Side-chain replacements in a minibinder against a bacterial V-type ATPase F subunit

The target was the F subunit of a bacterial vacuolar-type H+-transporting ATPase, part of the enzyme's central stalk. Its site combined hydrophobic strand residues with neighbouring loops and helices. No binding was measured: the structures were predicted, and every outcome was inferred from them.

Target sequence: MKIRVVGDIITVRGIGFAGVDGAVAETADEARAAIRRFLAEPGVGLVLVAQSLAAQLGEEFDEYKIRKEMPLVLNIPDRTGAGGDNIENLVQKTLGIRV

Starting binder, a helical protein of 94 residues: SVEKIADKLLEALKKGDKEEFLKAAKEFIKQAQQLPPQQQQQMYARLVEELLKRGWQAFKAVMNQLVIMAIENPGDEEIKKMAMELLDAAYKMQ

Modelled complex:
Amino acid sequence: MKIRVVGDIITVRGIGFAGVDGAVAETADEARAAIRRFLAEPGVGLVLVAQSLAAQLGEEFDEYKIRKEMPLVLNIPDRTGAGGDNIENLVQKTLGIRV
Amino acid sequence: SVEKIADKLLEALKKGDKEEFLKAAKEFIKQAQQLPPQQQQQMYARLVEELLKRGWQAFKAVMNQLVIMAIENPGDEEIKKMAMELLDAAYKMQ
């Protein structure tokens, strides 16, 4: 099972999981292309997307996160270290639990 | 039990309590480490099953928090292993 990451060069190089490989993307269009490629790649179980790119994708990224199948698409903090993820919000929307 | 650990992980996420989440994760890891390798794999699969009973988004939320903690604490080999084992177990269940 493979893990893929989409983010800037520092984020891609900074992921410490074994077996992780990635695509450097600086724009929403580049990130979209990389995500689509990884979702189509055999053996991928997890696609991580830097939060700044996930924010640029907006509602499109929300559609990736609500998928009920592998690979999982998750957002992670980027190189800025700014902000937490939106996991609490996603849990609230899907499960009806306030965070 | 694994059911109780799943509840603790999700309760911690609802509270936004990262310390409580880590504590529950470490409790699971400690219990799993006491078992032979095949039984450890079964225990990881059990946790995935319990989380999935609570919903795909519950499972994803736990996985996302584990991944973030692994990234933020790269020397914590136990958290990395838990994330990878849960992910692998879920991948095999498809």

Each round altered the best design so far, called the working design, and was compared with it.

Round 1 made p.Asp88Val in binder helix 5, where the aspartate only grazed target Met1. Predicted affinity was much lower. Valine reached Met1 no better, and binder Leu87 lost target Ile3 and Met70, though a few contacts appeared elsewhere. A β-branched residue may have suited this helical edge position poorly.

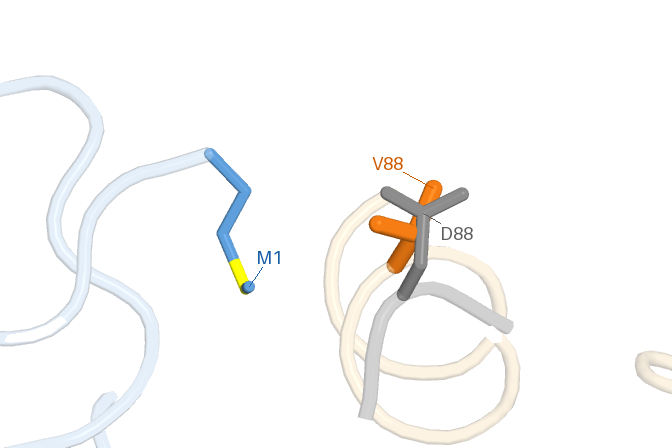
The p.Asp88Val replacement beside target Met1, with the old side chain gray, the new one orange and target residues blue. The close-ups each come from a single predicted structure, whose polar contacts are dashed; the text goes by what most predictions agree on, which may be fewer bonds.

Round 2 combined p.Ala61Lys/p.Ile68Tyr/p.Leu87Ile/p.Ala90Pro. In helix 4, Ala61 lay at the fringe of target Ile87 and Val91, and Ile68 rested on target Pro77. In helix 5, Leu87 nestled among target Met1, Ile3, Leu46, Met70 and Leu72, while Ala90 brushed Met70. The set was predicted to be severely damaging. No reliable binding arrangement emerged. A helix-breaking proline and a reshaped central leucine were plausible causes, but neither was tested alone.

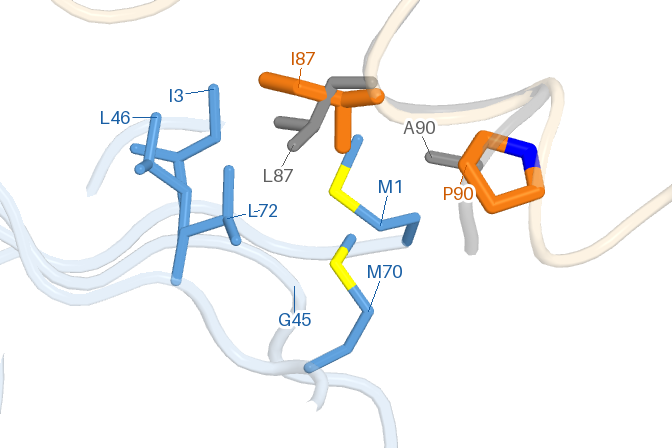
The p.Leu87Ile/p.Ala90Pro replacements, overlaid on the earlier pose, with target Met1, Ile3, Leu46, Met70 and Leu72.

Round 3 tried p.Ala61Ile alone, enlarging the alanine near target Ile87 and Val91. It was predicted to be tolerated, with no clear gain. Isoleucine packed against target Leu90 and Val91, but binder Lys60 lost its hydrogen bond to the backbone of target Arg67, which perhaps offset the added packing.

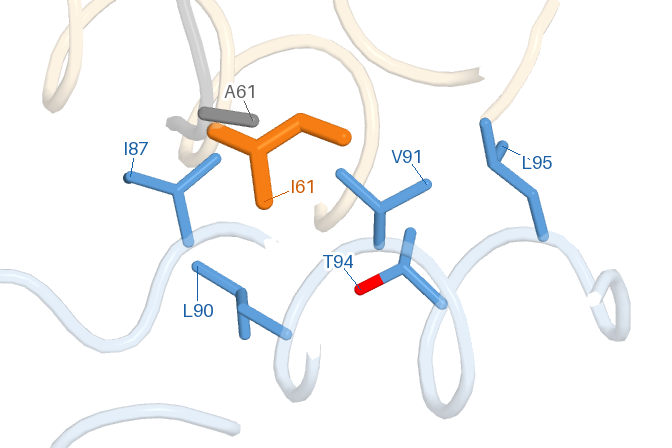
The p.Ala61Ile replacement among target Ile87, Leu90, Val91, Thr94 and Leu95.

Round 4 introduced p.Asn64Glu/p.Ile68Val/p.Asp88Ser/p.Tyr91Arg. Asn64 had touched target Leu74 and Ile87 and hydrogen-bonded to the Asn75 backbone. Ile68 met target Pro77, Asp88 skimmed Met1, and Tyr91 covered Met1, Gly43, Gly45 and Met70. Predicted affinity was lower. Glu64 kept the backbone bond and formed a salt bridge with target Lys65, but lost Ile87; Arg91 lost Gly45. Val68 and Ser88 matched their predecessors' contacts. Poorer nonpolar packing may have outweighed the new charge pair.

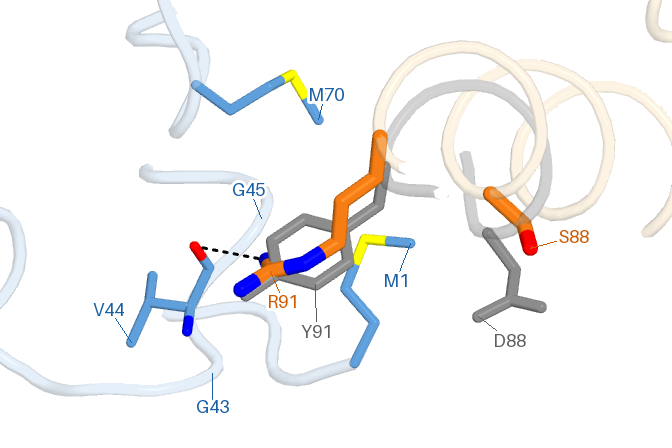
The p.Asp88Ser/p.Tyr91Arg replacements with target Met1, Gly43, Val44, Gly45 and Met70.

In round 5, p.Ala58Ser changed a helix 4 alanine that just reached target Leu95. Predicted affinity was essentially unchanged. Serine made no consistent contact with the target, suggesting that this position contributed little.

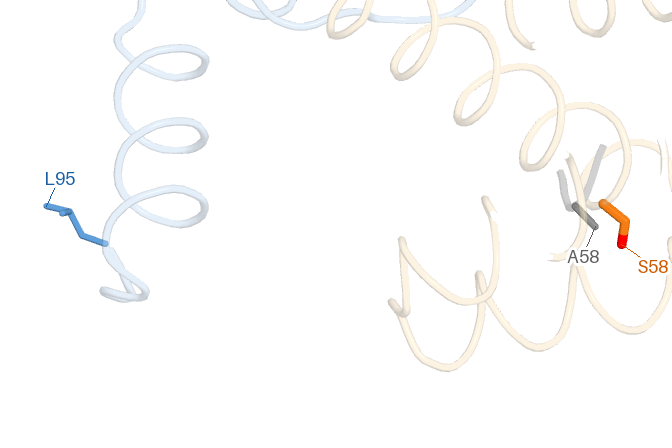
The p.Ala58Ser replacement near target Leu95.

Round 6 made p.Phe59Leu, removing a helix 4 ring that leaned on target Leu72. This was predicted to be tolerated. Leucine had no lasting hold on the target, and some helix 5 packing went, but binder Lys60 picked up target Leu74 and binder Ile68 picked up target Ile87. Other side chains still covered Leu72, which probably made the ring dispensable.

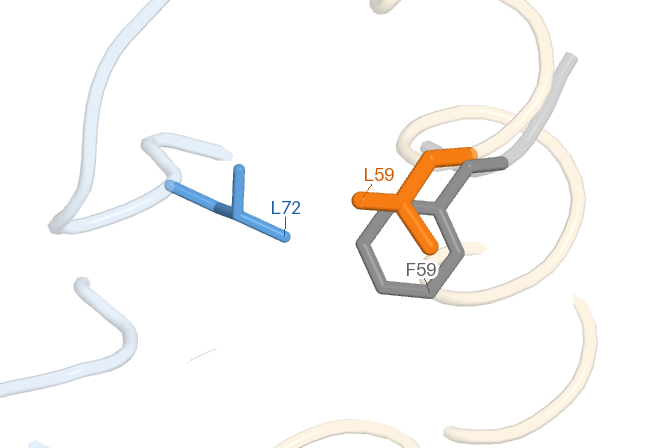
The p.Phe59Leu replacement beside target Leu72.

Round 7 shortened another helix 4 residue with p.Ile71Val. The isoleucine had bridged target Ile15 and Ile76. Predicted affinity stayed about level. Valine retained only Ile15, so the reach to Ile76 apparently mattered little.

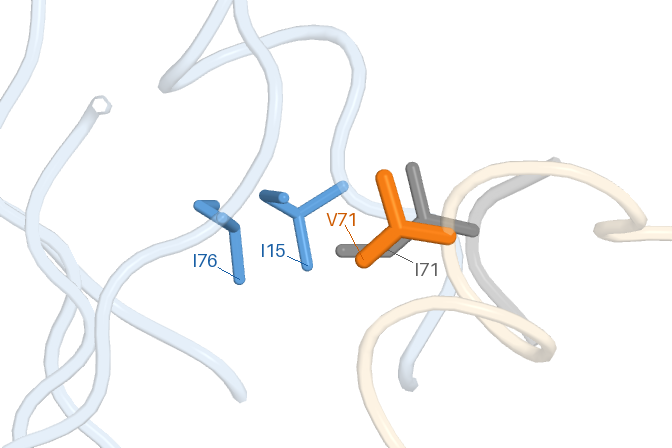
The p.Ile71Val replacement with target Ile15 and Ile76.

Round 8 applied p.Trp56Glu/p.Met63Tyr/p.Asn64Lys/p.Ile71Trp along helix 4. Trp56 had lain across target Lys68, Glu69, Met70 and Leu72. Met63 also touched Leu72, Asn64 held target Leu74, Asn75 and Ile87, and Ile71 met Ile15 and Ile76. Predicted affinity was far lower. Glu56 scarcely reached target Lys68, and Tyr63 moved to Leu46 and Leu74. Lys64 paired with target Asp85 but sat near the like charge of Lys65, while Trp71 gained packing and hydrogen bonds around target Pro77 and Arg79. Binder positions 56, 59 and 63 all let go of target Leu72, a loss those gains may have failed to repay.

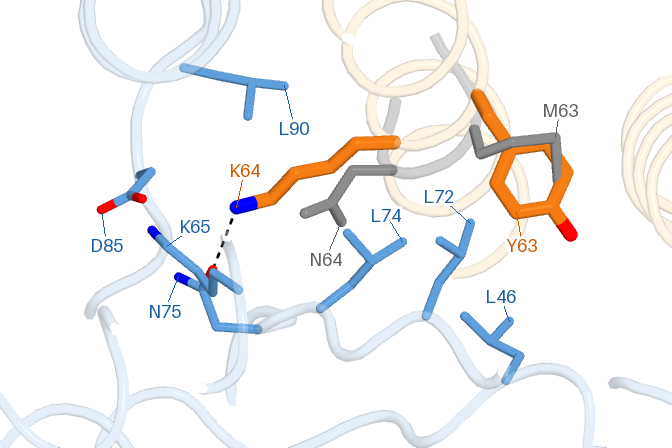
The p.Met63Tyr/p.Asn64Lys replacements with target Leu46, Lys65, Leu72, Leu74, Asn75, Asp85 and Leu90.

Round 9 tested p.Gln57Leu, where the helix 4 glutamine rested on target Thr94. The replacement was predicted to be neutral. Leucine sat on the same threonine, while nearby loop contacts were both gained and lost. Extra hydrophobicity seemed to offer little here.

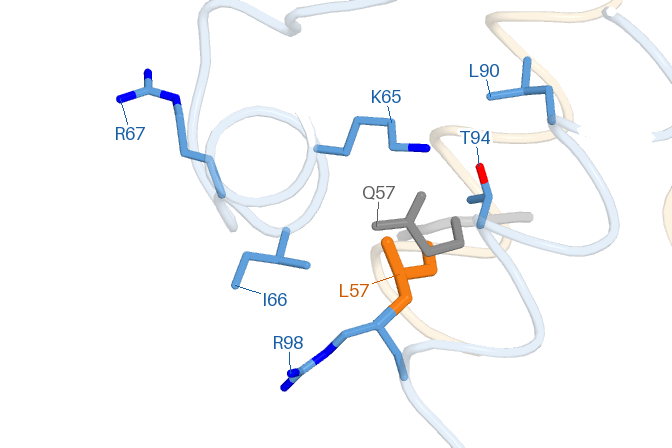
The p.Gln57Leu replacement with target Lys65, Ile66, Arg67, Leu90, Thr94 and Arg98.

Round 10 made p.Met84Ala in helix 5, where methionine packed against target Ile3 and Phe17. It was predicted to be damaging. Alanine made no regular contact, the binder shifted, and binder Gln57 and Leu87 lost target Thr94 and Met70, respectively. The long nonpolar side chain had probably helped seat the helix.

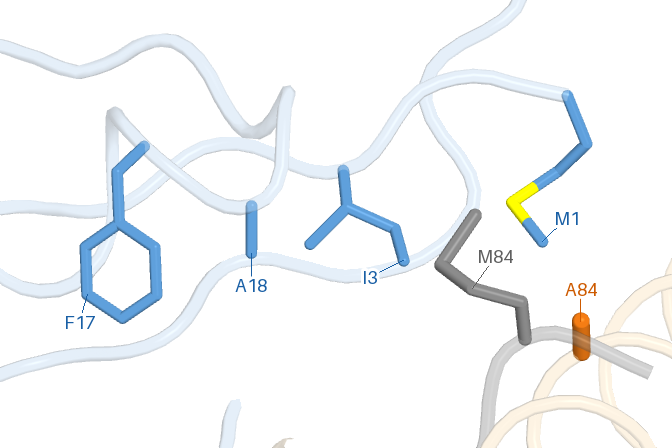
The p.Met84Ala replacement with target Met1, Ile3, Phe17 and Ala18.

Round 11 examined p.Trp56Pro, replacing the indole that spanned target Lys68 to Met70 and Leu72. Much lower affinity was predicted. Proline failed to engage the target, and binder Met63 and Lys14 lost target Leu72 and Ile97, respectively. As with the glutamate in round 8, the broad ring was gone, which likely mattered; proline may also have disturbed the helix.

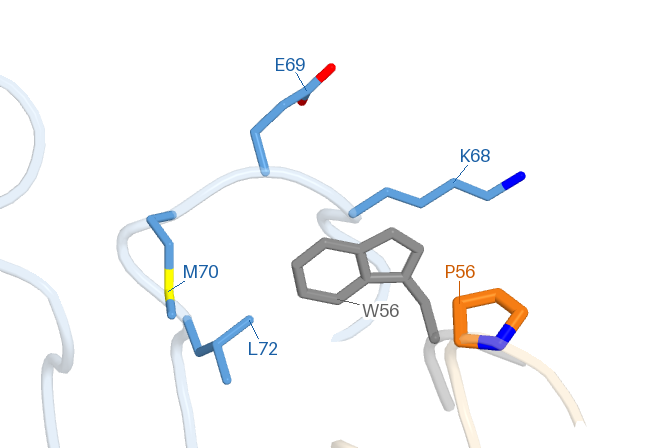
The p.Trp56Pro replacement with target Lys68, Glu69, Met70 and Leu72.

In round 12, p.Lys80Leu replaced a helix 5 lysine lying against target Phe17. Predicted affinity was lower. Leucine still touched Phe17, but binder Met84 no longer did, and binder Lys14 lost target Ile97. Lysine's flexible stem may have shared the ring with Met84 more easily than a branched side chain could.

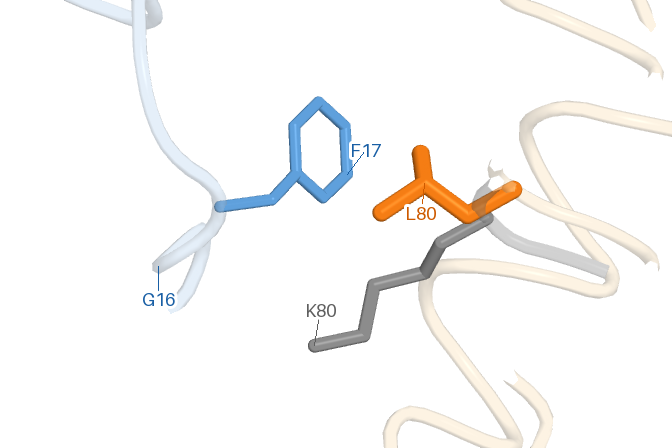
The p.Lys80Leu replacement beside target Gly16 and Phe17.

Round 13 reversed a charge in helix 4 with p.Lys60Glu. The lysine had packed on target Leu72 and hydrogen-bonded to the backbones of Lys65 and Arg67. The change was predicted to be advantageous, and the variant became the working design, the first to displace the start. Glu60 formed a salt bridge with target Lys65 and touched Leu72 and Leu74. Binder Trp56 and Asn64 also gained hydrogen bonds to Lys65, although some packing was lost elsewhere. In this setting, the acid apparently helped organise polar contacts around that target lysine.

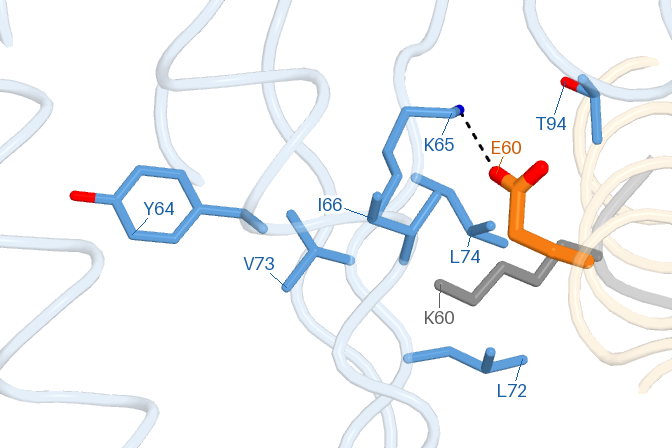
The p.Lys60Glu replacement with target Tyr64, Lys65, Ile66, Leu72, Val73, Leu74 and Thr94.

Round 14 added p.Gln57Asn/p.Asn64His/p.Gln65Met/p.Ile68Leu, all in helix 4. Gln57 had touched target Thr94, while Asn64 packed on Leu74 and hydrogen-bonded to Lys65 and the Asn75 backbone. Gln65 met target Ile87, and Ile68 met Pro77. Predicted affinity was higher, and all four were carried forward. His64 kept Leu74 and the backbone bond, reached target Leu90 and Val91, and hydrogen-bonded to Thr94. Met65 covered target Ile87 and Val91, Leu68 fitted against Ile76, Ile87 and Leu90, and Asn57 only skimmed Thr94 and Leu95. Binder Leu13, Lys14 and Lys18, in helices 1 and 2, gained target Gln92, Ile97 and Glu88, respectively. A closer grip on the target's C-terminal helix probably drove this shared gain, which came despite Glu60 losing its salt bridge.

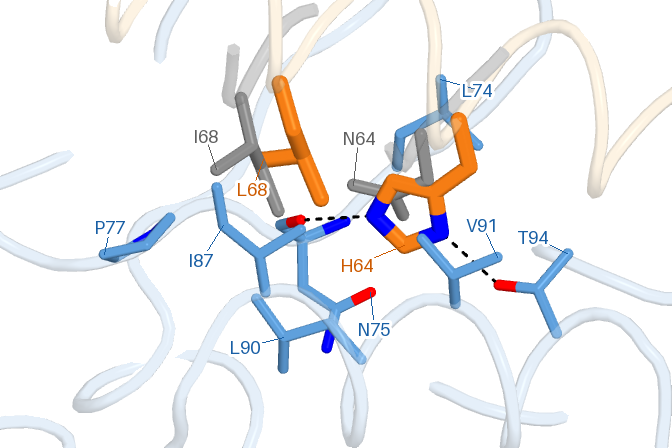
The p.Asn64His/p.Ile68Leu replacements with target Leu74, Asn75, Pro77, Ile87, Leu90, Val91 and Thr94.

Round 15 made p.His64Val, replacing the ring that linked target Leu74 and Asn75 to Leu90, Val91 and Thr94. It was predicted to be highly damaging. The binder could no longer be placed with confidence. Valine is shorter and cannot form side-chain hydrogen bonds, so this position probably needed both reach and polarity.

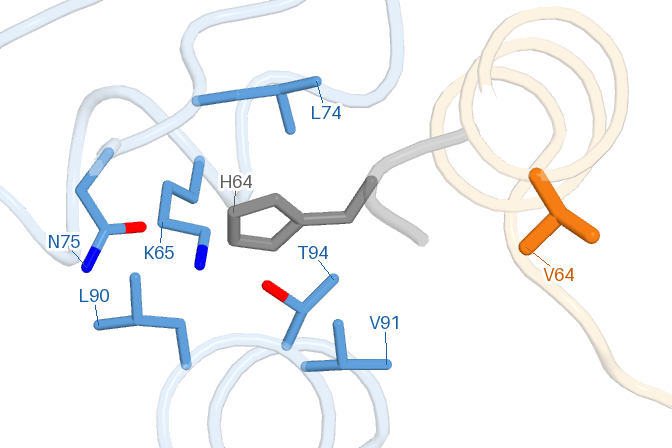
The p.His64Val replacement, overlaid on the earlier pose, with target Lys65, Leu74, Asn75, Leu90, Val91 and Thr94.

Round 16 tried p.Asp88Trp at the aspartate on the margin of target Met1. Predicted affinity was lower. Tryptophan did pack on Met1, but binder Tyr91 lost target Gly45 and binder Lys14 lost target Ile97. Every variant lacking Asp88 had fared worse, hinting at a role for its charge that the direct contacts did not reveal.

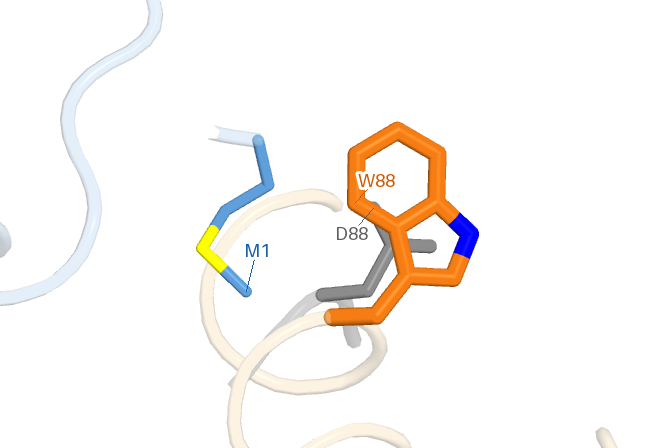
The p.Asp88Trp replacement beside target Met1.

Round 17 made p.Glu60Lys, restoring the starting residue where glutamate now packed on target Leu74 and Thr94. Higher affinity was predicted, and lysine was kept in the working design. It hydrogen-bonded to the backbone of target Lys65 and packed on Leu72 and Thr94, while binder Trp56 gained a bond to the target Arg67 backbone. With its salt bridge gone since round 14, glutamate had presumably lost its advantage. The preferred charge thus seemed to depend on the neighbouring residues.

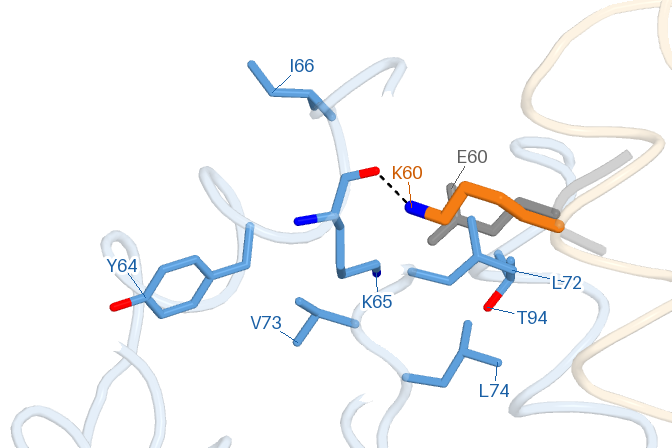
The p.Glu60Lys replacement with target Tyr64, Lys65, Ile66, Leu72, Val73, Leu74 and Thr94.

Round 18 combined p.Leu10Ile/p.Met65Ile/p.Leu68Ile/p.Ala90Ser. Leu10, in helix 1, had grazed target Leu95. Met65 covered target Ile87, Glu88 and Val91, Leu68 met Ile76, Ile87 and Leu90, and Ala90 touched Met70. The combination was predicted to be strongly damaging. Ile10 lost contact, Ile65 kept only target Ile87, Ile68 lay on Ile76 and Pro77, and Ser90 hardly reached Met70. Binder helices 1 and 2 also released target Gln92 and Glu88. Together, the β-branched side chains probably loosened the grip on the target's C-terminal helix.

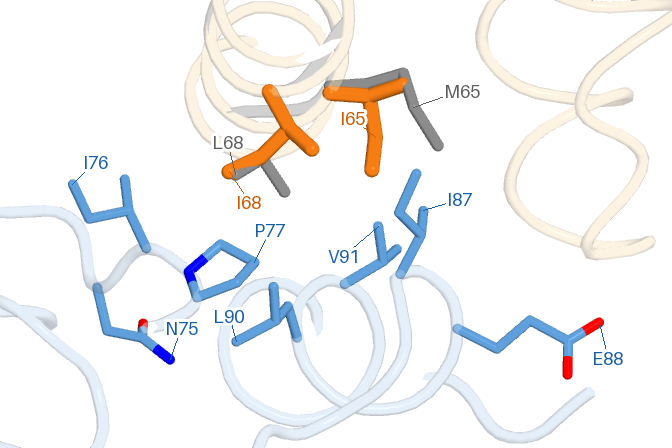
The p.Met65Ile/p.Leu68Ile replacements with target Asn75, Ile76, Pro77, Ile87, Glu88, Leu90 and Val91.

The best design overall came from round 17. It differed from the start by p.Gln57Asn/p.Asn64His/p.Gln65Met/p.Ile68Leu, and its predicted affinity was far higher, with a confidently modelled interface.

Final sequence: SVEKIADKLLEALKKGDKEEFLKAAKEFIKQAQQLPPQQQQQMYARLVEELLKRGWNAFKAVMHMLVLMAIENPGDEEIKKMAMELLDAAYKMQ

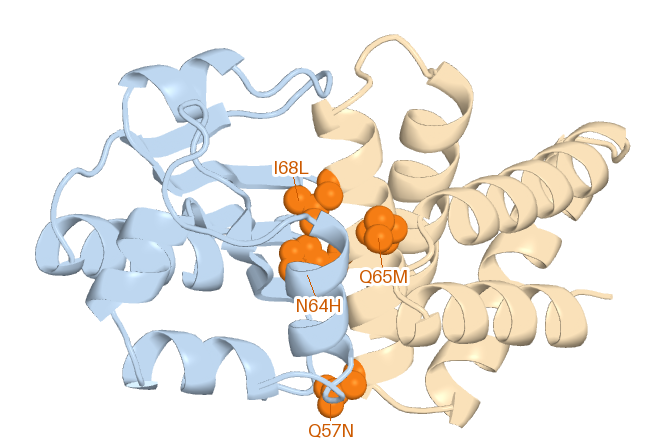
The whole final complex, with the target pale blue, the binder pale orange and side chains that differ from the start as orange spheres.

The predictions favored a binder that covered the target's hydrophobic strands while gripping its C-terminal helix. Binder position 64 joined those surfaces and did best with histidine, which offered both packing and hydrogen bonds. Long nonpolar side chains at 65 and 68, methionine and leucine, suited the target's Ile87, Leu90 and Val91, though they were only tested in combinations. A broad aromatic ring at binder position 56 suited the loop before target Leu72. In helix 5, the predictions favored flexible Lys80 against target Phe17 and long, nonpolar Met84 against Ile3, with Leu87 and Tyr91 completing that face.

Binder positions 57, 58, 59, 61 and 71 accepted the single replacements tried, and position 60 favored glutamate only while it could pair with target Lys65. The predictions argued against proline in the binding helices, shrinking binder positions 56, 64 or 84, isoleucine at both 65 and 68, and hydrophobic replacements for Asp88.